# Substitutions in a nanobody modelled against a DUF4286 protein

Target, a DUF4286 domain-containing protein from Xanthomonadaceae: MSAHCAGGVVYEVTLDLDGAIADEYLQWLRAHIAEICALPGFLGADLHETLEPSAPDGRIGLCVQYRLRDRAALEDYLREHAPRLRADGMARFGGRFNASRRVLRTLPR

Starting binder, a 115-residue nanobody: QLQLVESGGGLVQAGGSMRLSCAASRNTDILRAGWHRQAPGKQRELVAKILNSSEFYADSVKGRFTISRDNTKNTVYLQMNSLKVEDTAVYYCAALDWGTGKYYWGQGTQVTVSS

Predicted starting complex, target first:
Amino acid sequence: MSAHCAGGVVYEVTLDLDGAIADEYLQWLRAHIAEICALPGFLGADLHETLEPSAPDGRIGLCVQYRLRDRAALEDYLREHAPRLRADGMARFGGRFNASRRVLRTLPR
Amino acid sequence: QLQLVESGGGLVQAGGSMRLSCAASRNTDILRAGWHRQAPGKQRELVAKILNSSEFYADSVKGRFTISRDNTKNTVYLQMNSLKVEDTAVYYCAALDWGTGKYYWGQGTQVTVSS
């Protein structure tokens, strides 16, 4: 059975980071994604390199797409967990990365 | 365990070129690979890193060195052009294994640039 059904939600985090911190950031990000995917309502995640628009010299573009059961699961995450998890990233790497976010609904096939 | 094996080092005259290779022992959960170098009496320094297609270079090598990877051969390359005596160092391949979250290092290969 697919871990992803019609009506599911994708929480997309697009990252733009200073290339100088990329090694430490990627190690942290692996653990960070694993922690998030262990929370209720998360079905998994995919990590992507952003190919276009291409990152300016010295920057790296990444995109994490988290799959969630439904919008309510995402809202619970944003209320109960996101503030702490975002603060951890800011404390470690603040000033060296930017994040933008969007929420998508998976349409029927 | 992931093993990284460097090859291609040796002696080269200043102004010359050399290509280093780094072969990984198994299939690629390798997300980020790169090259560092250590000259005698100096700290190890980053030379170049690659995340699939995104490349980073130390200022001292920009325009002269090119990092690339061939995922079908599980190999990362460093093409070094316009070599200078100050490029003399042991060059180490390093890679992040995404499956374990650990960085692995090769044993190093000597590059000696003679004037």

The site on the target combined a helical face (G19, A20, A22, D23, L26, Q27, R30) with strand residues (L47, E49, R59, I60, L62) and loop residues (L51, G58). Initially, the binder's CDR1 and CDR3 loops lay mainly against the helical face, while CDR2 reached from target D23 to E49. Numbering is sequential along each chain and follows no antibody scheme.

All structures and binding outcomes described here were computed, not measured. Each step modified the parent sequence, meaning the best design up to that point, and was compared with it.

## Step 1: R32→G + G99→S

Binder R32, in CDR1, rested against target A22 and L26 and formed a salt bridge with D23. G99, in CDR3, made a backbone hydrogen bond to target R30. Introducing R32→G + G99→S increased predicted affinity, and the variant became the parent sequence.

G32 only grazed the target, and S99 kept the backbone bond. Elsewhere, binder H36 gained a hydrogen bond to target D23, K49 met target A22, and F56 met target G19. Removing the long arginine may have let these residues settle closer, although neither substitution was tested alone.

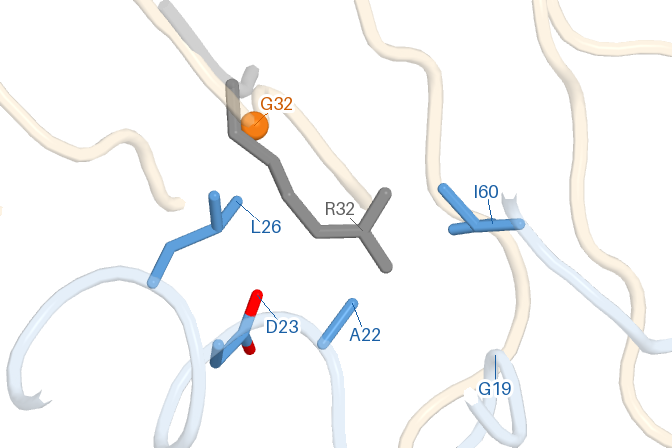
R32→G near target A22, D23 and L26, with the old side chain gray, the new one orange and target residues blue. Dashes in these pictures mark polar contacts in a single prediction; the text follows the consensus of the predictions, so the two can differ.

## Step 2: W98→E + Y103→N

In CDR3, W98 lay against target L26, R30 and L47, with a backbone hydrogen bond to R30. Y103 touched and hydrogen-bonded to target D23. With W98→E + Y103→N, predicted binding went down sharply, and the parent sequence was kept.

No reliable complex emerged. Glutamate probably suited the leucine-rich patch poorly, and asparagine may have been too short to reach target D23.

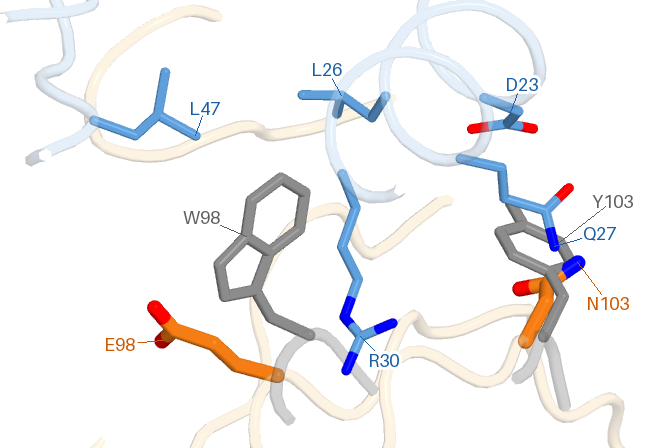
W98→E + Y103→N overlaid on the parent pose, near target D23, L26, R30 and L47.

## Step 3: S54→G + G101→A

S54, in CDR2, hydrogen-bonded to target E49 through both backbone and side chain, while G101, in CDR3, made a backbone hydrogen bond to target Q27. S54→G + G101→A was predicted to be strongly destabilizing for binding and was dropped.

The binder could not be placed with confidence. Possible causes were the missing serine hydroxyl and the loss of glycine's conformational freedom at 101.

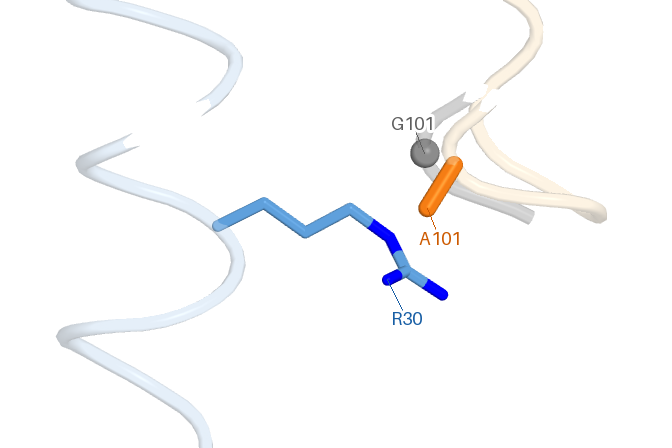
G101→A overlaid on the parent pose, near target R30.

## Step 4: F56→L + L96→Y + T100→Y

F56, in CDR2, covered target G19, A20 and G58. In CDR3, L96 contacted target L26 and Q27, and T100 brushed target R30. F56→L + L96→Y + T100→Y amounted to a large loss in modelled binding and was discarded.

The binding geometry was uncertain. The tyrosines may have crowded the helix, or leucine may have covered the glycine-rich surface less well than a flat ring.

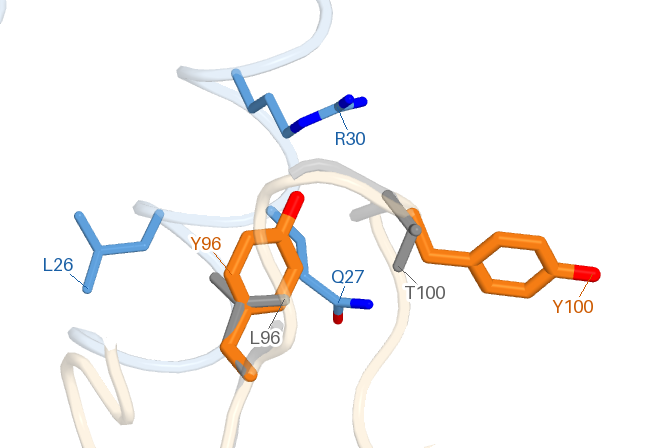
L96→Y + T100→Y overlaid on the parent pose, near target L26, Q27 and R30.

## Step 5: L51→F + N52→R

In CDR2, binder L51 contacted target E49 and I60, while N52 scarcely reached target E49. In this binder, L51→F + N52→R greatly reduced predicted binding, leaving the parent sequence in place.

There was no dependable structure to show whether arginine paired with target E49. The rigid ring at binder position 51 may have fitted poorly into the space leucine had occupied.

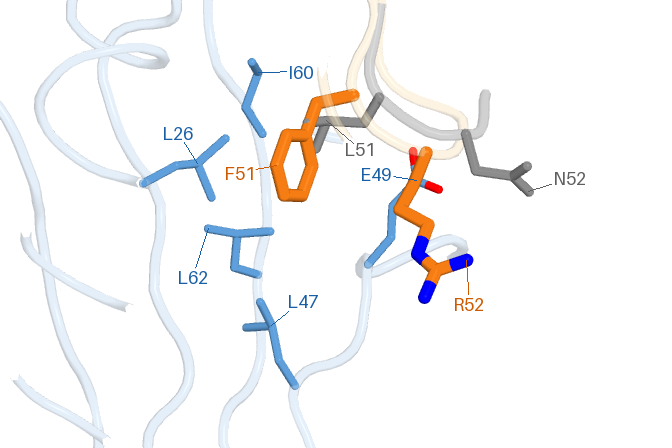
L51→F + N52→R overlaid on the parent pose, near target L26, E49 and I60.

## Step 6: S53→R + W98→E

S53, in CDR2, held target E49 through backbone and side-chain hydrogen bonds, and W98 spanned target L26, R30 and L47. Introducing S53→R + W98→E greatly decreased predicted affinity, and neither was kept.

The model again gave no trustworthy arrangement. Sharing W98→E with step 2 pointed to lost hydrophobic packing, though replacing the small serine could also have contributed.

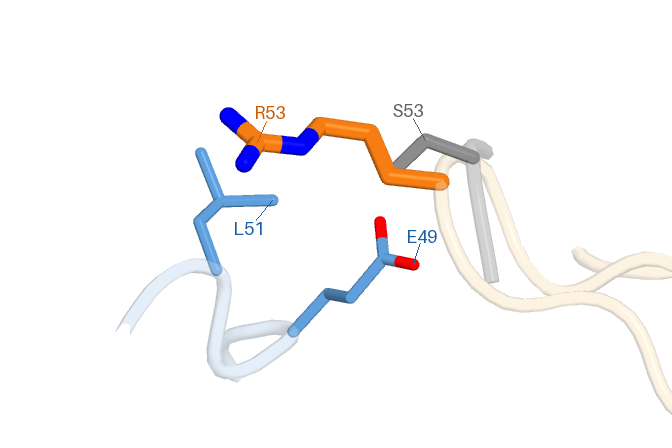
S53→R overlaid on the parent pose, near target E49 and target L51.

## Step 7: K49→V + Y103→K

Binder K49, in CDR2, lay against target A22 and D23 and formed a salt bridge with the latter. Y103 hydrogen-bonded to the same aspartate. With K49→V + Y103→K, predicted binding went up, and both entered the parent sequence.

V49 made only glancing contact, while K103 packed against target D23 and formed a salt bridge with it. The charge pairing thus moved from CDR2 to CDR3, which plausibly compensated for removing K49.

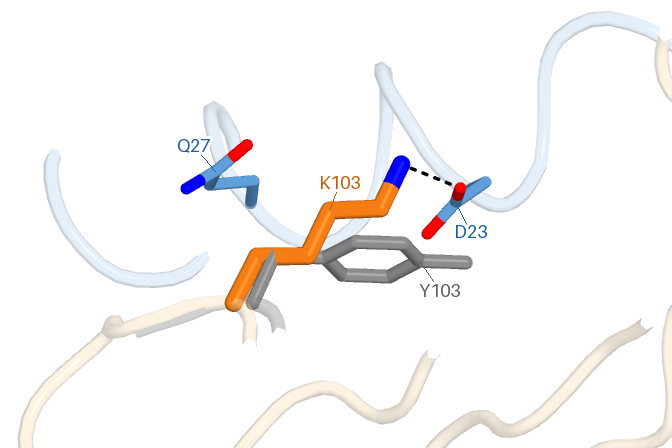
Y103→K near target D23 and Q27.

## Step 8: L96→Y + W98→F

Binder L96 sat against target L26 and Q27, and W98 against target L26, R30 and L47. L96→Y + W98→F was computed to be severely destabilizing for binding and was rejected.

No well-defined complex was obtained. Phenylalanine may have covered too little of the tryptophan's patch, but L96→Y, also present in step 4, was an equally plausible cause.

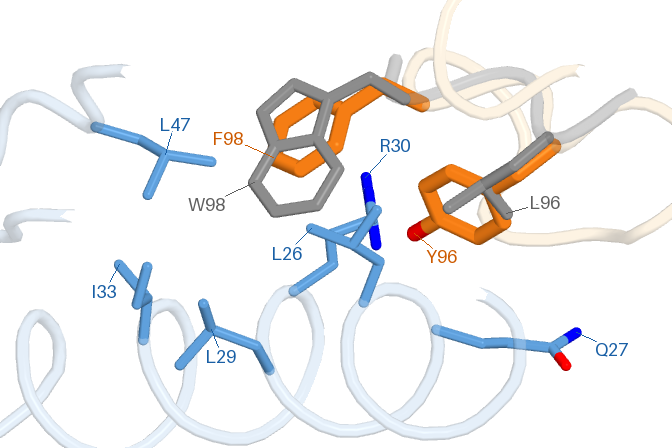
L96→Y + W98→F overlaid on the parent pose, near target L26, Q27, R30 and L47.

## Step 9: L51→F + W98→Y

Binder L51 now contacted target L26 and I60, while W98 still covered target L26, R30 and L47. L51→F + W98→Y represented a major loss for predicted binding, so the parent sequence stood.

The variant's position on the target was unresolved. Both replacements offered nonpolar rings, suggesting that shape mattered around target L26 as well as hydrophobicity.

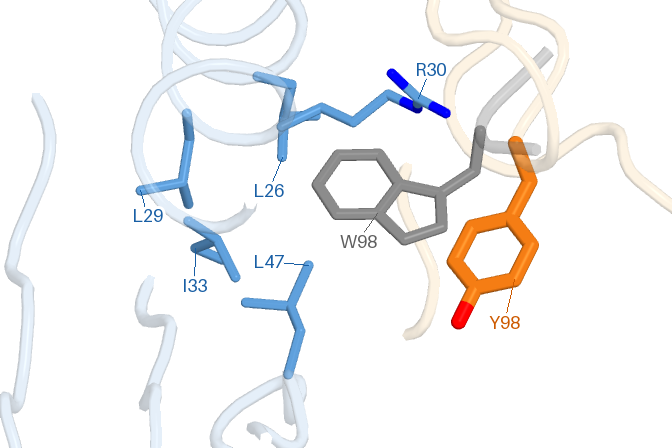
W98→Y overlaid on the parent pose, near target L26, R30 and L47.

## Step 10: F56→Y + K103→Y

Binder F56 lay over target G19, A20 and G58, and K103 was paired with target D23. In this binder, F56→Y + K103→Y markedly reduced modelled binding and was not carried forward.

Y56 kept the same partners. Y103 touched target D23 and Q27 but offered a hydrogen bond in place of the salt bridge. Binder W98 lost contact with target L26, and G101 lost its bond to target Q27. With valine at 49, neither lysine remained to pair with the aspartate, a likely source of the decline.

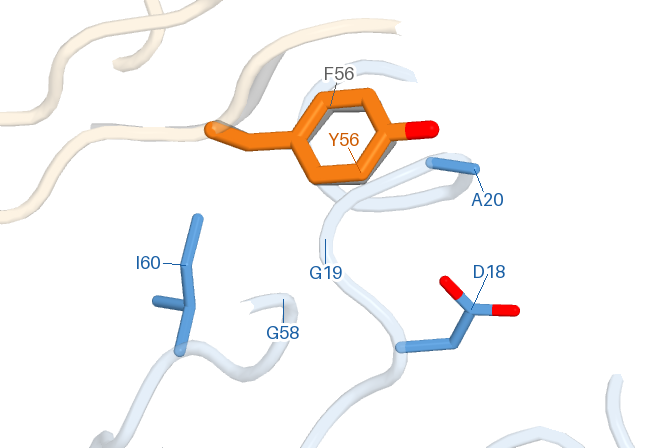
F56→Y near target G19, A20 and G58.

## Step 11: V49→K + N52→L + E55→T

In CDR2, V49 skimmed target A22 and D23, N52 skimmed target E49, and E55 had no consistent contact. Introducing V49→K + N52→L + E55→T increased predicted affinity, giving a new parent sequence.

The restored K49 formed a salt bridge with target D23 and a hydrogen bond to the backbone of G19. L52 leaned on target E49, while T55 had no steady partner. Binder L51 gained contact with target A22, and T100 a backbone bond to target R30. In exchange, H36 lost its bond to target D23, L46 its contact with target A20, and S54 its backbone bond to target E49. A second lysine at the aspartate, added packing and less negative charge near an acidic site could each have helped.

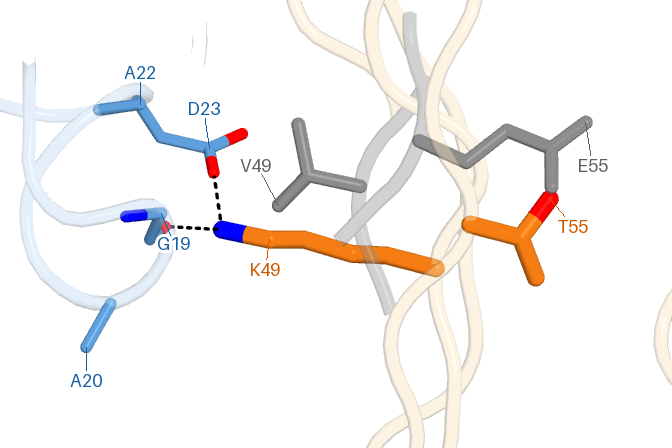
V49→K + E55→T, shown with target G19, A22 and D23.

## Step 12: L51→Y + F56→Y

Binder L51 nestled among target A22, D23, L26 and I60, and F56 contacted target G19, G58 and I60. With L51→Y + F56→Y, predicted binding fell steeply, and the variant was set aside.

Y51 kept most of the packing and hydrogen-bonded to the backbone and side chain of target D23. Y56 exchanged target I60 for A20. However, K49 lost its bond to target G19, S54 its contact with target I60, and T100 its bond to target R30. The larger side chains seemingly displaced other parts of the interface.

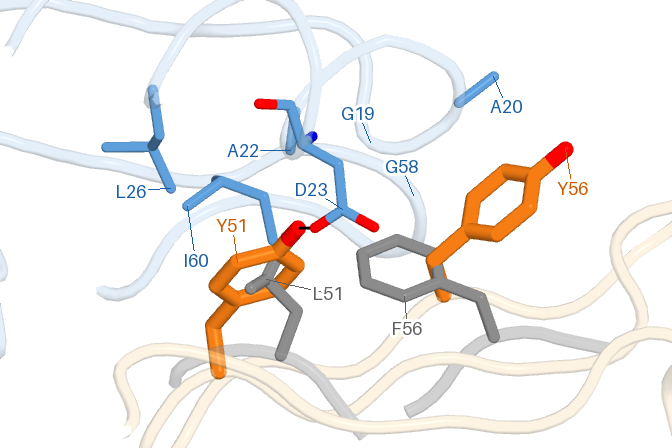
L51→Y + F56→Y near target G19, D23, L26 and I60.

## Step 13: L31→F + K49→G

L31, in CDR1, touched target L26, while K49 engaged target G19 and D23. L31→F + K49→G was modelled as highly destabilizing for binding and was dropped.

Neither new residue held a steady contact. CDR3 also lost the packing of W98 against target L26 and the backbone bonds from T100 and G101 to target R30 and Q27. Since step 7 had tolerated losing K49, albeit alongside a new lysine, the bulkier F31 or the flexible G49 may have mattered beyond the lost charge.

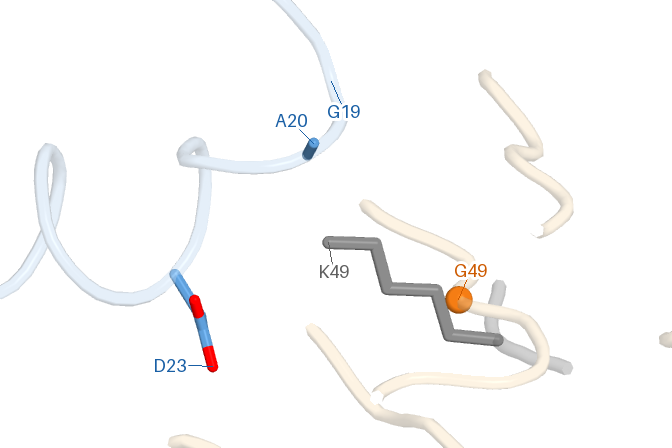
K49→G near target G19, A20 and D23.

## Step 14: L51→F + F56→Y

Binder L51 and F56 shared target I60, with the former also touching target A22, D23 and L26, and the latter target G19 and G58. L51→F + F56→Y was a large loss for computed binding and was not retained.

F51 no longer touched target D23, and Y56 contacted only target G19 and A20. As in step 12, K49 lost its bond to target G19 and S54 its contact with target I60. The disruption therefore did not require a hydroxyl at 51, and probably reflected added bulk at either position.

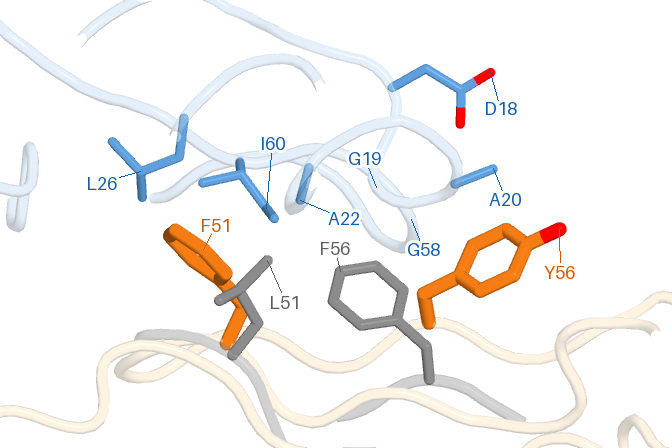
L51→F + F56→Y near target G19, A22, L26 and I60.

## Step 15: L52→F + S54→M

Binder L52 rested on target E49, and S54 on target I60. In this binder, L52→F + S54→M strongly reduced expected binding, and the parent sequence was kept.

Both contacts persisted, and F52 additionally reached target L62. The contacts did not explain the decline.

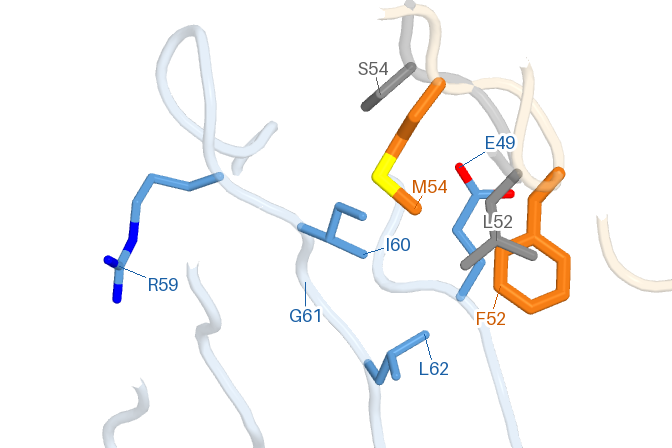
L52→F + S54→M near target E49, I60 and L62.

## Step 16: L52→S + G101→H

Binder L52 contacted target E49, and the G101 backbone bonded to target Q27. Introducing L52→S + G101→H greatly decreased predicted affinity, and neither was adopted.

S52 hydrogen-bonded to target E49. H101 kept the backbone bond and added packing and a hydrogen bond with target R30. Binder L46 and K49 gained packing on the helix, but K49 lost its bond to target G19, L51 its contact with target A22, and S53 its backbone bond to target E49. The new interactions may have come at the cost of a less favorable fit.

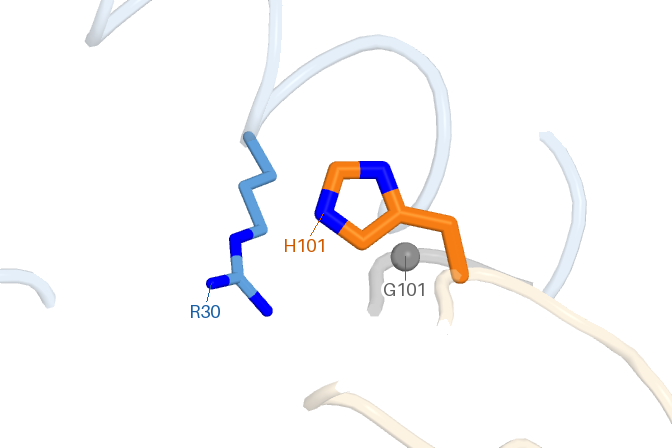
G101→H near target R30.

## Step 17: S53→H + W98→E

Binder S53 hydrogen-bonded to target E49, and W98 occupied the patch formed by target L26, R30 and L47. With S53→H + W98→E, modelled binding dropped sharply, leaving the parent sequence unchanged.

As with the earlier W98→E variants, no credible placement was found. A charge on the nonpolar patch was again a likely cause, though the histidine's effect could not be separated.

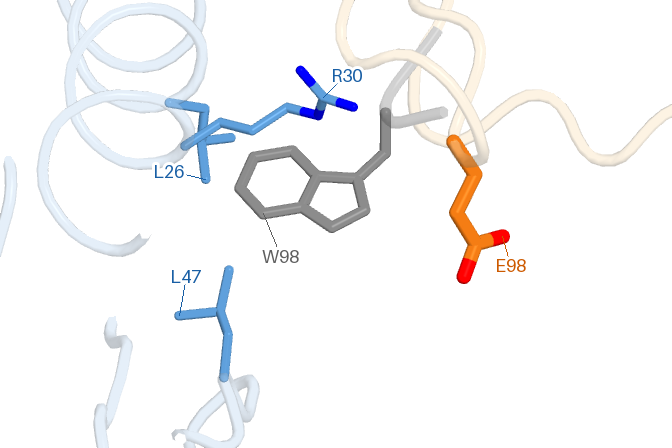
W98→E overlaid on the parent pose, near target L26, R30 and L47.

## Step 18: L51→V + L52→F + W98→L

Binder L51 bridged the target helix and I60, L52 touched target E49, and W98 covered target L26, R30 and L47. L51→V + L52→F + W98→L was predicted to be strongly destabilizing for binding and was rejected.

The complex could not be modelled reliably. The smaller side chains at 51 and 98 may have underfilled the space around target L26, and L52→F had also accompanied the loss in step 15.

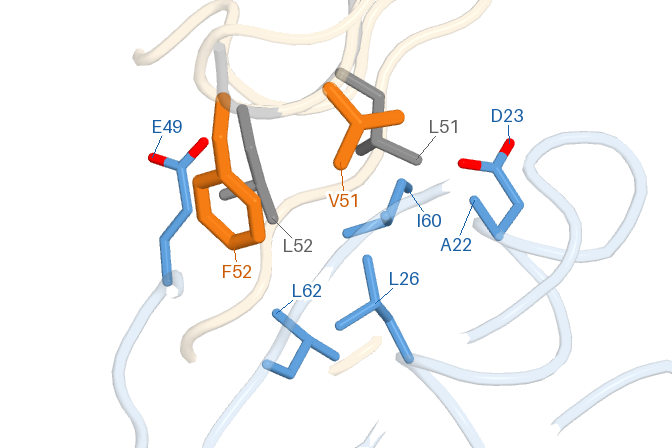
L51→V + L52→F overlaid on the parent pose, near target L26, E49, I60 and L62.

## The resulting design and the target's preferences

The best design came from step 11 and differed from the start by R32→G + N52→L + E55→T + G99→S + Y103→K. Its interface was modelled with confidence, and its predicted binding was far better than that of the starting binder.

Final sequence: QLQLVESGGGLVQAGGSMRLSCAASRNTDILGAGWHRQAPGKQRELVAKILLSSTFYADSVKGRFTISRDNTKNTVYLQMNSLKVEDTAVYYCAALDWSTGKKYWGQGTQVTVSS

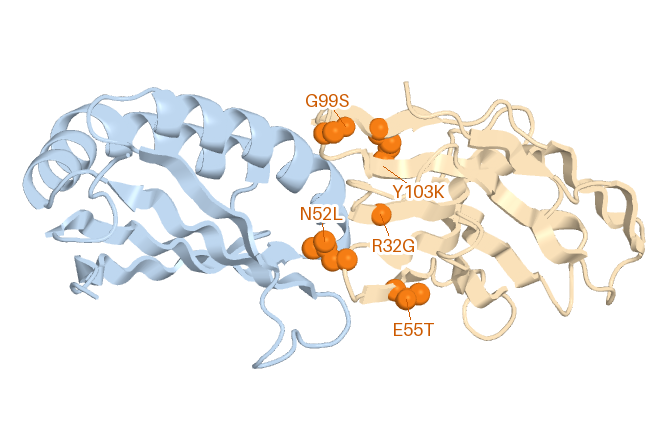
The final complex, with the target pale blue, the binder pale orange and side chains that differ from the start as orange spheres.

The predictions favored positive charge around target D23, supplied by binder K49 and K103, and closely fitted hydrophobic side chains around target L26, supplied by binder L31, L51, L96 and W98. In CDR2, they favored leucine at 52 and a small hydrogen-bonding serine at 53 against target E49, serine at 54 beside target I60, and phenylalanine at 56 over target G19 and G58. The preferred design also had glycine at 32 and a CDR3 backbone, from W98 to G101, that hydrogen-bonded to target R30 and Q27.

The predictions disfavored variants that replaced binder W98, L51 or F56, put aromatic rings at 31, 52 or 96, enlarged S53, S54 or G101, or left target D23 without a lysine partner. Extra hydrogen bonds did not rescue variants that disturbed existing contacts. Because substitutions were always made in combination, these preferences for individual positions remained inferences.